User: A leucine on a helix of ribosomal protein bL12 from Cytophaga hutchinsonii lies ringed by a minibinder's hydrophobic side chains. How do the two proteins meet?

Target: MADLKAFAEQLVNLTVKEVNELASILKDEYGIEPAAAAVVVSGGGDAAAAVEEKTAFDVILKSAGASKLAVVKLVKDLTGLGLKEAKDLVDGAPKPVKEGASKDEAEAIKKQLEEAGAEVEIK

Starting binder: SGRRARWERVARAALNGAYSRREVDRRFWQLMKDMFEEDEDEDEEELEEDFDYLLRLFRRVRRAQ

Co-folded model of the target and the binder:
Amino acid sequence: MADLKAFAEQLVNLTVKEVNELASILKDEYGIEPAAAAVVVSGGGDAAAAVEEKTAFDVILKSAGASKLAVVKLVKDLTGLGLKEAKDLVDGAPKPVKEGASKDEAEAIKKQLEEAGAEVEIK
Amino acid sequence: SGRRARWERVARAALNGAYSRREVDRRFWQLMKDMFEEDEDEDEEELEEDFDYLLRLFRRVRRAQ
């Protein structure tokens, strides 16, 4: 039983019922649960390494550039803020303009702001 | 209003070549900031209309440069 290869053979020879009982024992006695039902079932036993694909992006106005009035108009329209709040955001750059945007939305916002002359970063 | 007339004089001076591109940008930004100080009790809708007018003047001047 100290040999890992022999243990692996014993493990793969278990019936489904025996595997379920072992899982219950581990859970009940040692508090060991699968962190998620994210078991790769088709073709591979390898859990994908926790590949975090970023799904929410922040659009940061780094600088309004030379055309600050145009940037204020865009910020007001994009955020729904009042005019004074939009002006204060632009005046106080760098500041976030949008948080939690999708990739496509963040890129569209960045493009619009850059067309007005702003310097923008997506994080 | 007198504020818009002042803005029009700045825009005309810029169109006549009185200001560099950087000076145009600075002056129009200052005009916008002054708008908030001059009319603290101004209705939000009036403020937005004045801002839109100022922005149109700025774009006209920048296009000419």

Reply: Binder helices 2 and 3 cover that leucine, target Leu69, along with nearby Val72 and Leu83, a patch bordered by lysines. All structures and binding changes here are computed, not measured in the lab.

User: On binder helix 2, Phe28 touches target Leu69, while Trp29 spans target Lys68, Leu69, Val72, Lys87 and Asp91. Evaluate the effect of F28I with W29V on affinity.

Reply: Predicted affinity decreases. Ile28 still reaches Leu69, but Val29 makes no lasting contact. Losing the broad indole ring probably hurts, though the mutations aren't separated.

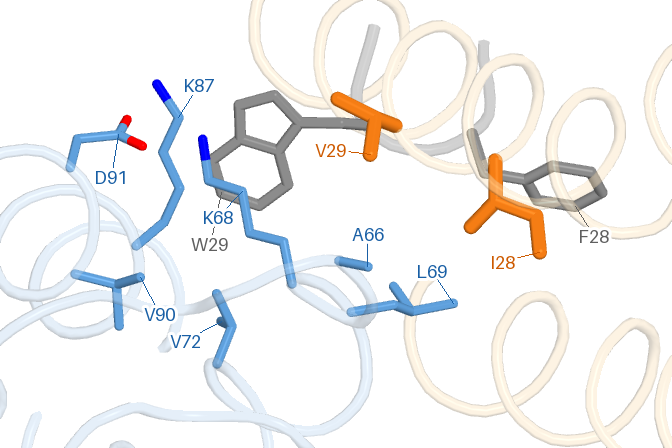
W29V and F28I near target Leu69, Val72 and Lys87, with old side chains gray, new ones orange and target residues blue. Throughout, dashed lines are the polar contacts of just the one model drawn; the text follows the consensus of the predictions, so the two can differ.

User: Binder Lys33 grazes target Lys87 and Asp91, and binder Arg62 skims target Ala66 and Ser67. Is the K33S, R62W design a stronger binder?

Reply: No, it's predicted to bind about as well. Ser33 hydrogen-bonds to Lys87 and Trp62 rests against Ala66, without evident benefit.

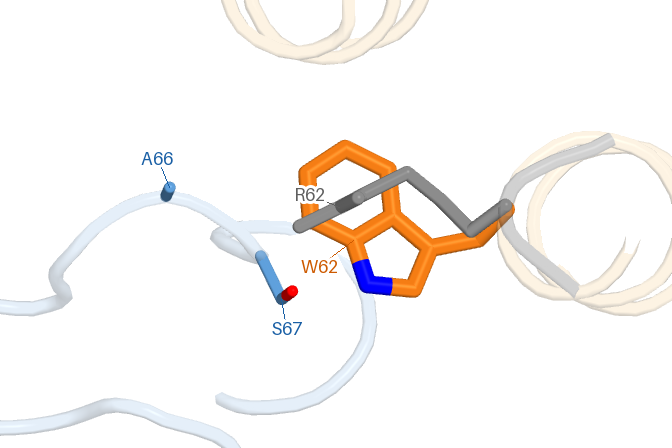
R62W beside target Ala66 and Ser67.

User: Binder Asp34 has no stable target contact, while Asp52 forms a salt bridge with target Lys73. If I introduce D34E and D52E, does binding go down?

Reply: No, modelled binding holds steady. Glu34 stays uninvolved and Glu52 keeps the bridge, as might be expected with the charge preserved.

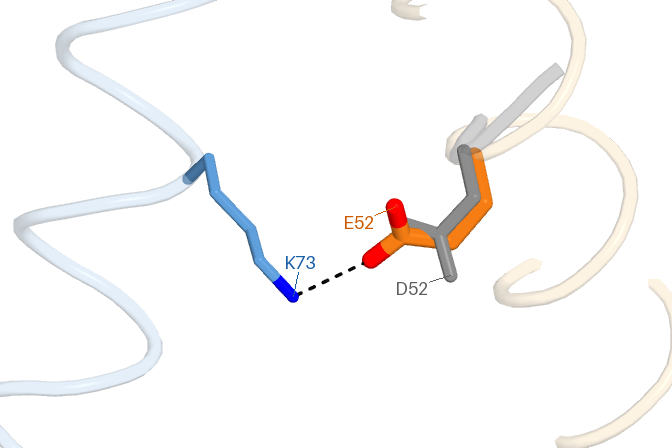
D52E beside target Lys73.

User: Phe51, on binder helix 3, nestles among target Leu69, Val72, Lys73 and Leu83. Could F51E boost binding?

Reply: No, predicted binding falls sharply, and the binder can't be placed reliably. Burying a carboxylate among hydrophobic side chains is probably too costly.

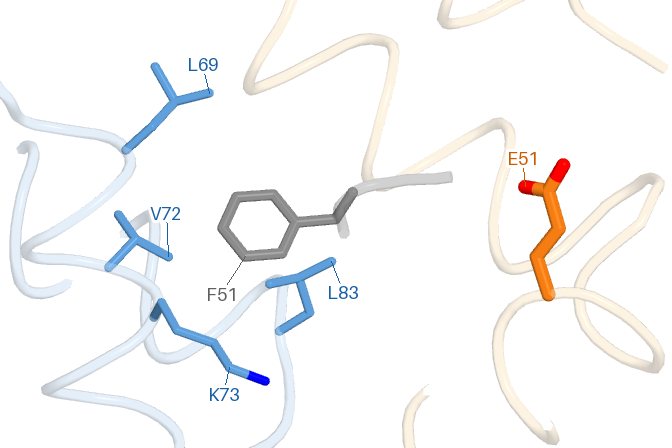
F51E overlaid on the earlier design's pose, with target Leu69, Val72, Lys73 and Leu83.

User: Binder Asp41, in a loop, has no regular target partner, and Phe58, on helix 3, lies against target Ser67 and Leu69. Does the D41G, F58Y design hold on as well as before?

Reply: Yes, and it's predicted to hold better, replacing the start as the best design so far. Tyr58 keeps both contacts and adds a hydrogen bond to Ser67. That plausibly helps, although Gly41 may contribute too.

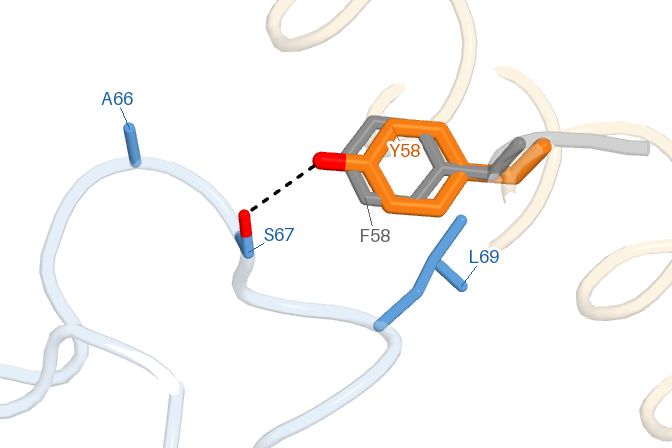
F58Y near target Ala66, Ser67 and Leu69.

User: True or false: Y58L, replacing that tyrosine against target Ser67 and Leu69, would boost affinity.

Reply: False; computed affinity goes down. Leu58 touches Leu69 but loses both the packing and the hydrogen bond with Ser67, suggesting that the ring's reach and hydroxyl are useful.

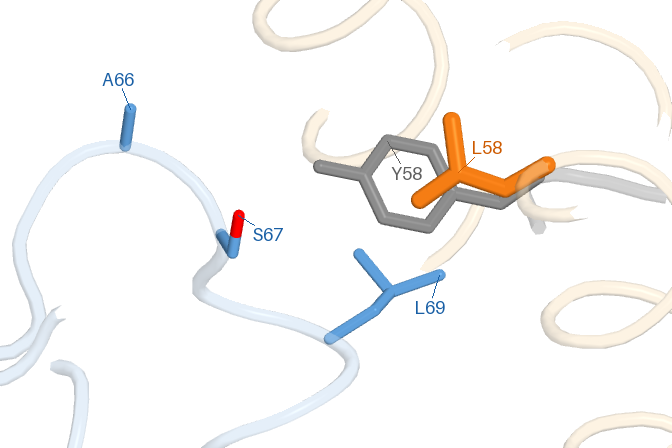
Y58L near target Ala66, Ser67 and Leu69.

User: Evaluate the effect of F28D, where the binder's phenylalanine leans on target Leu69.

Reply: Predicted affinity decreases steeply, and no dependable binding arrangement emerges. Aspartate probably puts a charge where Leu69 needs nonpolar cover.

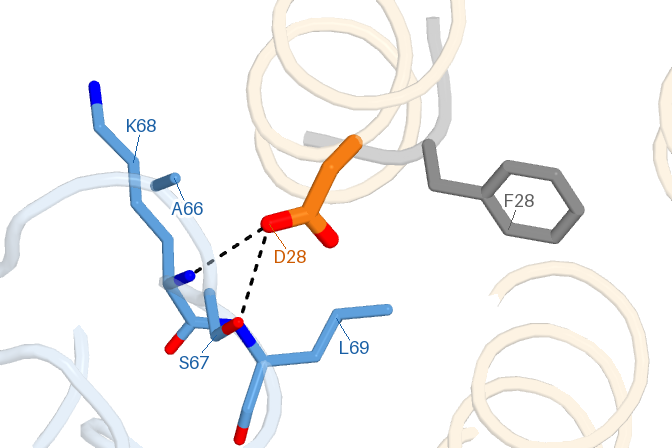
F28D with target Ala66, Ser67, Lys68 and Leu69.

User: Met32, on binder helix 2, currently touches target Leu69, Leu83 and Lys87. Is the M32F design a stronger binder?

Reply: Yes, it's predicted to be stronger, and becomes the best design so far. Phe32 keeps those partners and also reaches target Val72, so the larger, more rigid side chain seems to fill the hydrophobic patch better.

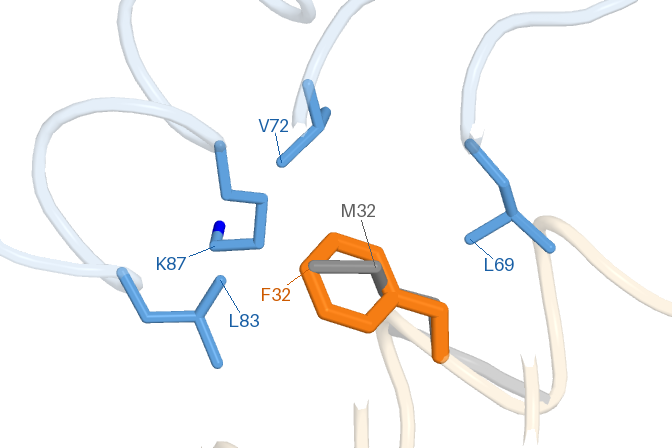
M32F among target Leu69, Val72, Leu83 and Lys87.

User: Binder Trp29 now touches target Val90 besides its original partners, and binder Glu48 forms a salt bridge with target Lys76. If I introduce W29H and E48Q, does binding go down?

Reply: Yes, modelled binding drops a long way. His29 touches only target Lys68, and Gln48 trades the bridge for a hydrogen bond. Binder Phe28, Phe32 and Asp52 also lose contacts. Both the smaller ring and the missing charge could be responsible.

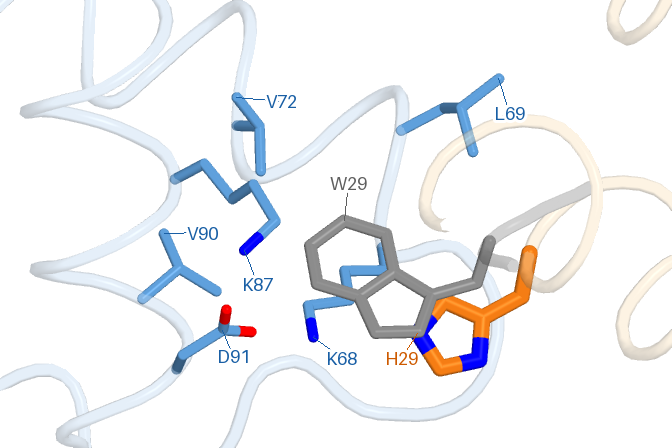
W29H with target Lys68, Leu69, Val72, Lys87, Val90 and Asp91.

User: Could D52E alone, at the binder's salt bridge to target Lys73, boost binding?

Reply: No, binding is expected to stay level. Glu52 keeps the bridge and adds packing against Lys73. Either acid apparently serves, and Asp52 stays.

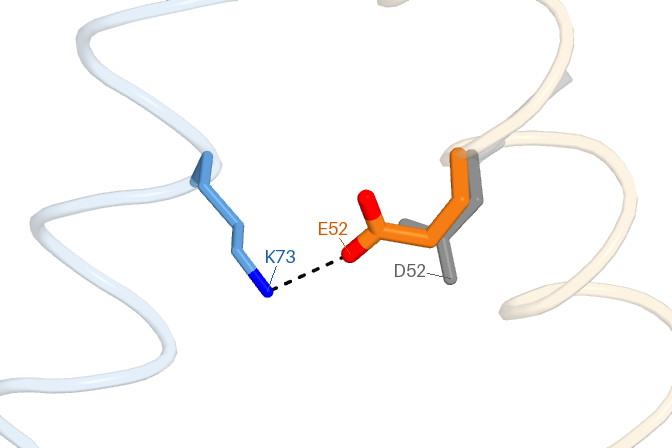
D52E next to target Lys73.

User: Binder Trp29 stretches from target Lys68 across to Val90 and Asp91. Does the W29D design still hold on as well?

Reply: No, it's predicted to hold on far less well. Asp29 hydrogen-bonds to the Lys68 backbone but gives up the tryptophan's packing. Even with lysines nearby, a small acid seems a poor substitute for that surface.

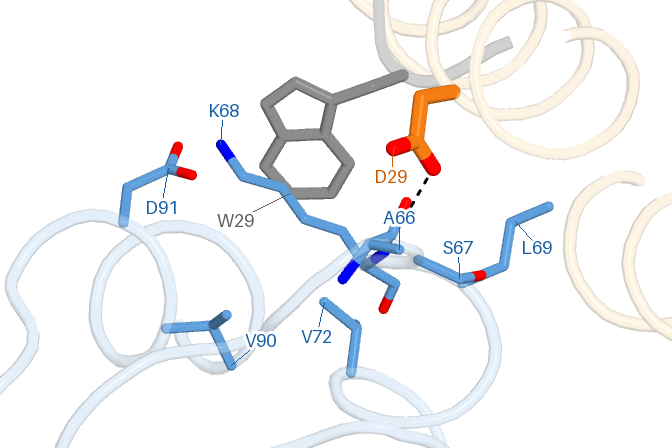
W29D near target Lys68, Leu69, Val72 and Val90.

User: On binder helix 2, Lys33 only brushes target Lys87 and Asp91, while Phe36 sits against target Leu83, Lys84 and Lys87. True or false: K33S with F36L would boost affinity.

Reply: True, computed affinity goes up, and both mutations join the best design so far. Ser33 hydrogen-bonds to Lys87, and Leu36 keeps the phenylalanine's partners. The same bond brings no net gain alongside R62W, so leucine may fit better, but neither mutation is tested alone.

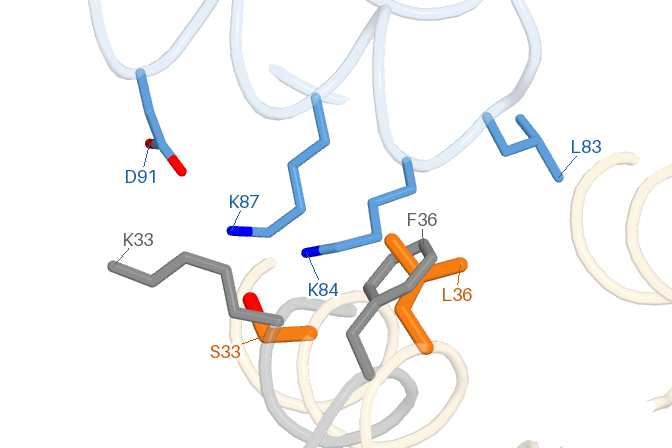
F36L and K33S near target Leu83, Lys84, Lys87 and Asp91.

User: On binder helix 3, Glu48 pairs with target Lys76 and touches Leu83, while binder Leu55 meets target Leu69 and Lys73. Evaluate E48V with L55G.

Reply: Predicted affinity decreases. Val48 keeps the packing without the salt bridge, and Gly55 loses touch with the target. Either loss could matter, as could glycine's tendency to loosen helices.

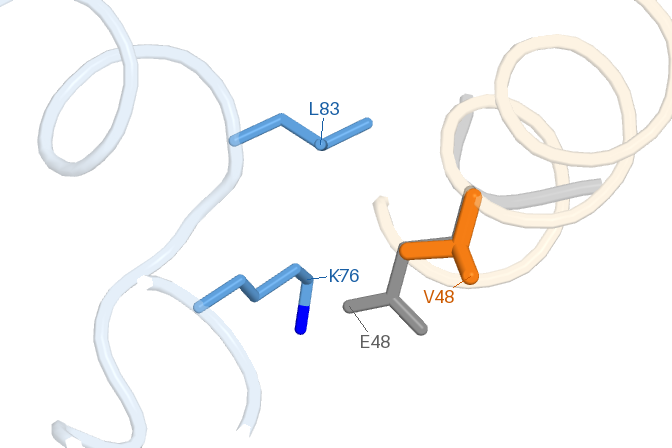
E48V beside target Lys76 and Leu83.

User: Binder Arg22 on helix 2 and Glu46 on helix 3 make no persistent target contacts. Is the R22A, E46A design stronger?

Reply: No, it's predicted to bind about as well, so it isn't carried forward. Neither alanine engages the target. Binder Ser33 loses its bond to target Lys87, hinting that this bond is dispensable.

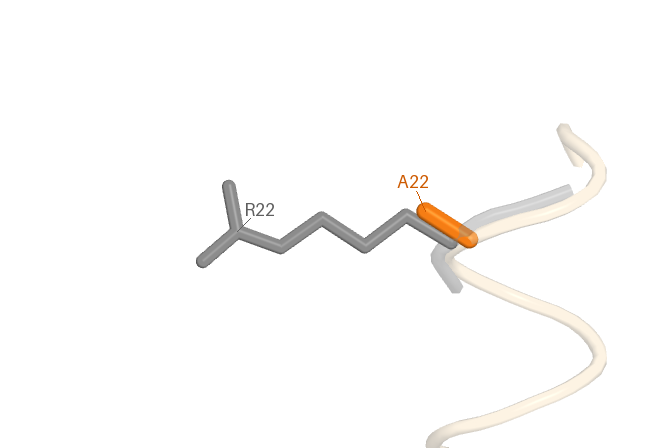
R22A, with no target residue near enough to draw.

User: Binder Phe28 and Phe32 both cover target Leu69, with Phe32 extending to target Val72, Leu83 and Lys87. If I introduce F28L and F32E, does binding go down?

Reply: Yes, modelled binding drops sharply. Leu28 hardly reaches Leu69, and Glu32 loses Val72 and Leu83. A new salt bridge from binder Asp39 to target Lys84 apparently can't offset thinner packing and a charge on the hydrophobic patch.

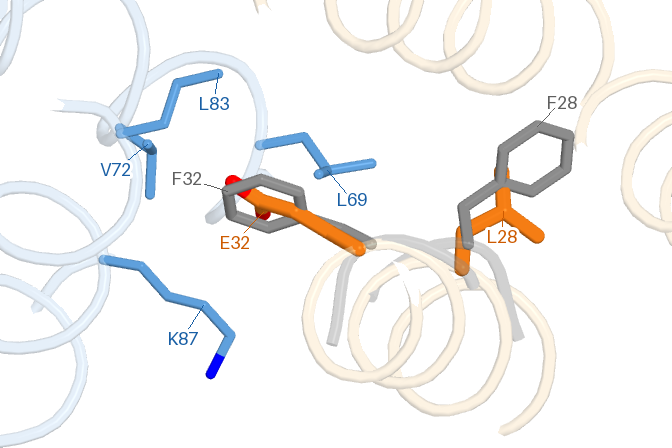
F32E and F28L with target Leu69, Val72, Leu83 and Lys87.

User: Binder Trp29 currently lies across target Lys68, Leu69, Val72, Lys87 and Val90. Could W29N boost binding?

Reply: No, it's expected to reduce binding. Asn29 hydrogen-bonds to the backbone of target Ala66 and Lys68, but the broad packing disappears, and binder Phe28 loses Leu69. Polar bonds again seem unable to replace the indole.

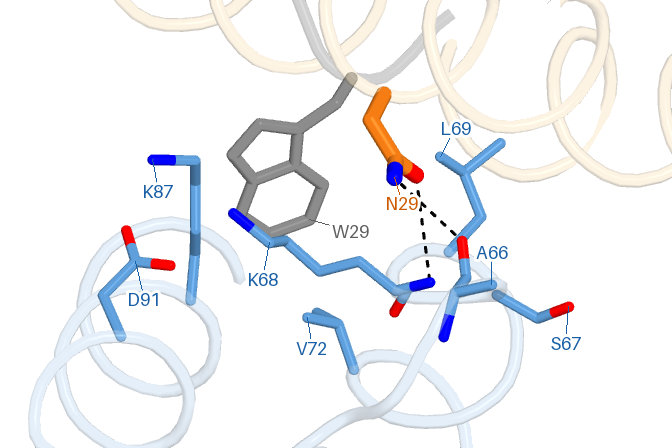
W29N near target Ala66, Lys68, Leu69 and Val72.

User: Which design is best overall?

Reply: The one carrying M32F, K33S, F36L, D41G and F58Y. It's predicted to bind far better than the start, with a confidently modelled interface.

Final binder: SGRRARWERVARAALNGAYSRREVDRRFWQLFSDMLEEDEGEDEEELEEDFDYLLRLYRRVRRAQ

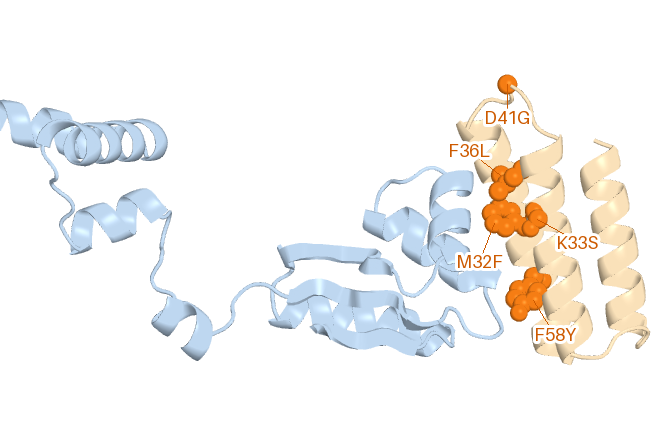
The final complex, target pale blue and binder pale orange, with side chains that differ from the start as orange spheres.

User: What does this target want from a binder?

Reply: The predictions favor broad aromatic cover over target Leu69, Val72 and Leu83, supplied by binder Phe28, Trp29, Phe32 and Phe51 and flanked by leucines at 36, 54 and 55. At binder position 58 they favor tyrosine, which touches Leu69 while hydrogen-bonding to target Ser67.

Around the rim, binder Glu48 and either acid at 52 complement target Lys76 and Lys73. Binder Glu44 and Ser33 hydrogen-bond to the target's Leu83 backbone and Lys87, respectively, though the separate value of these polar contacts is unresolved.

The predictions argue against shrinking binder Trp29 or trading packing for isolated polar bonds. Above all, they disfavor acids at binder positions 28, 29, 32 and 51, however many lysines surround the site.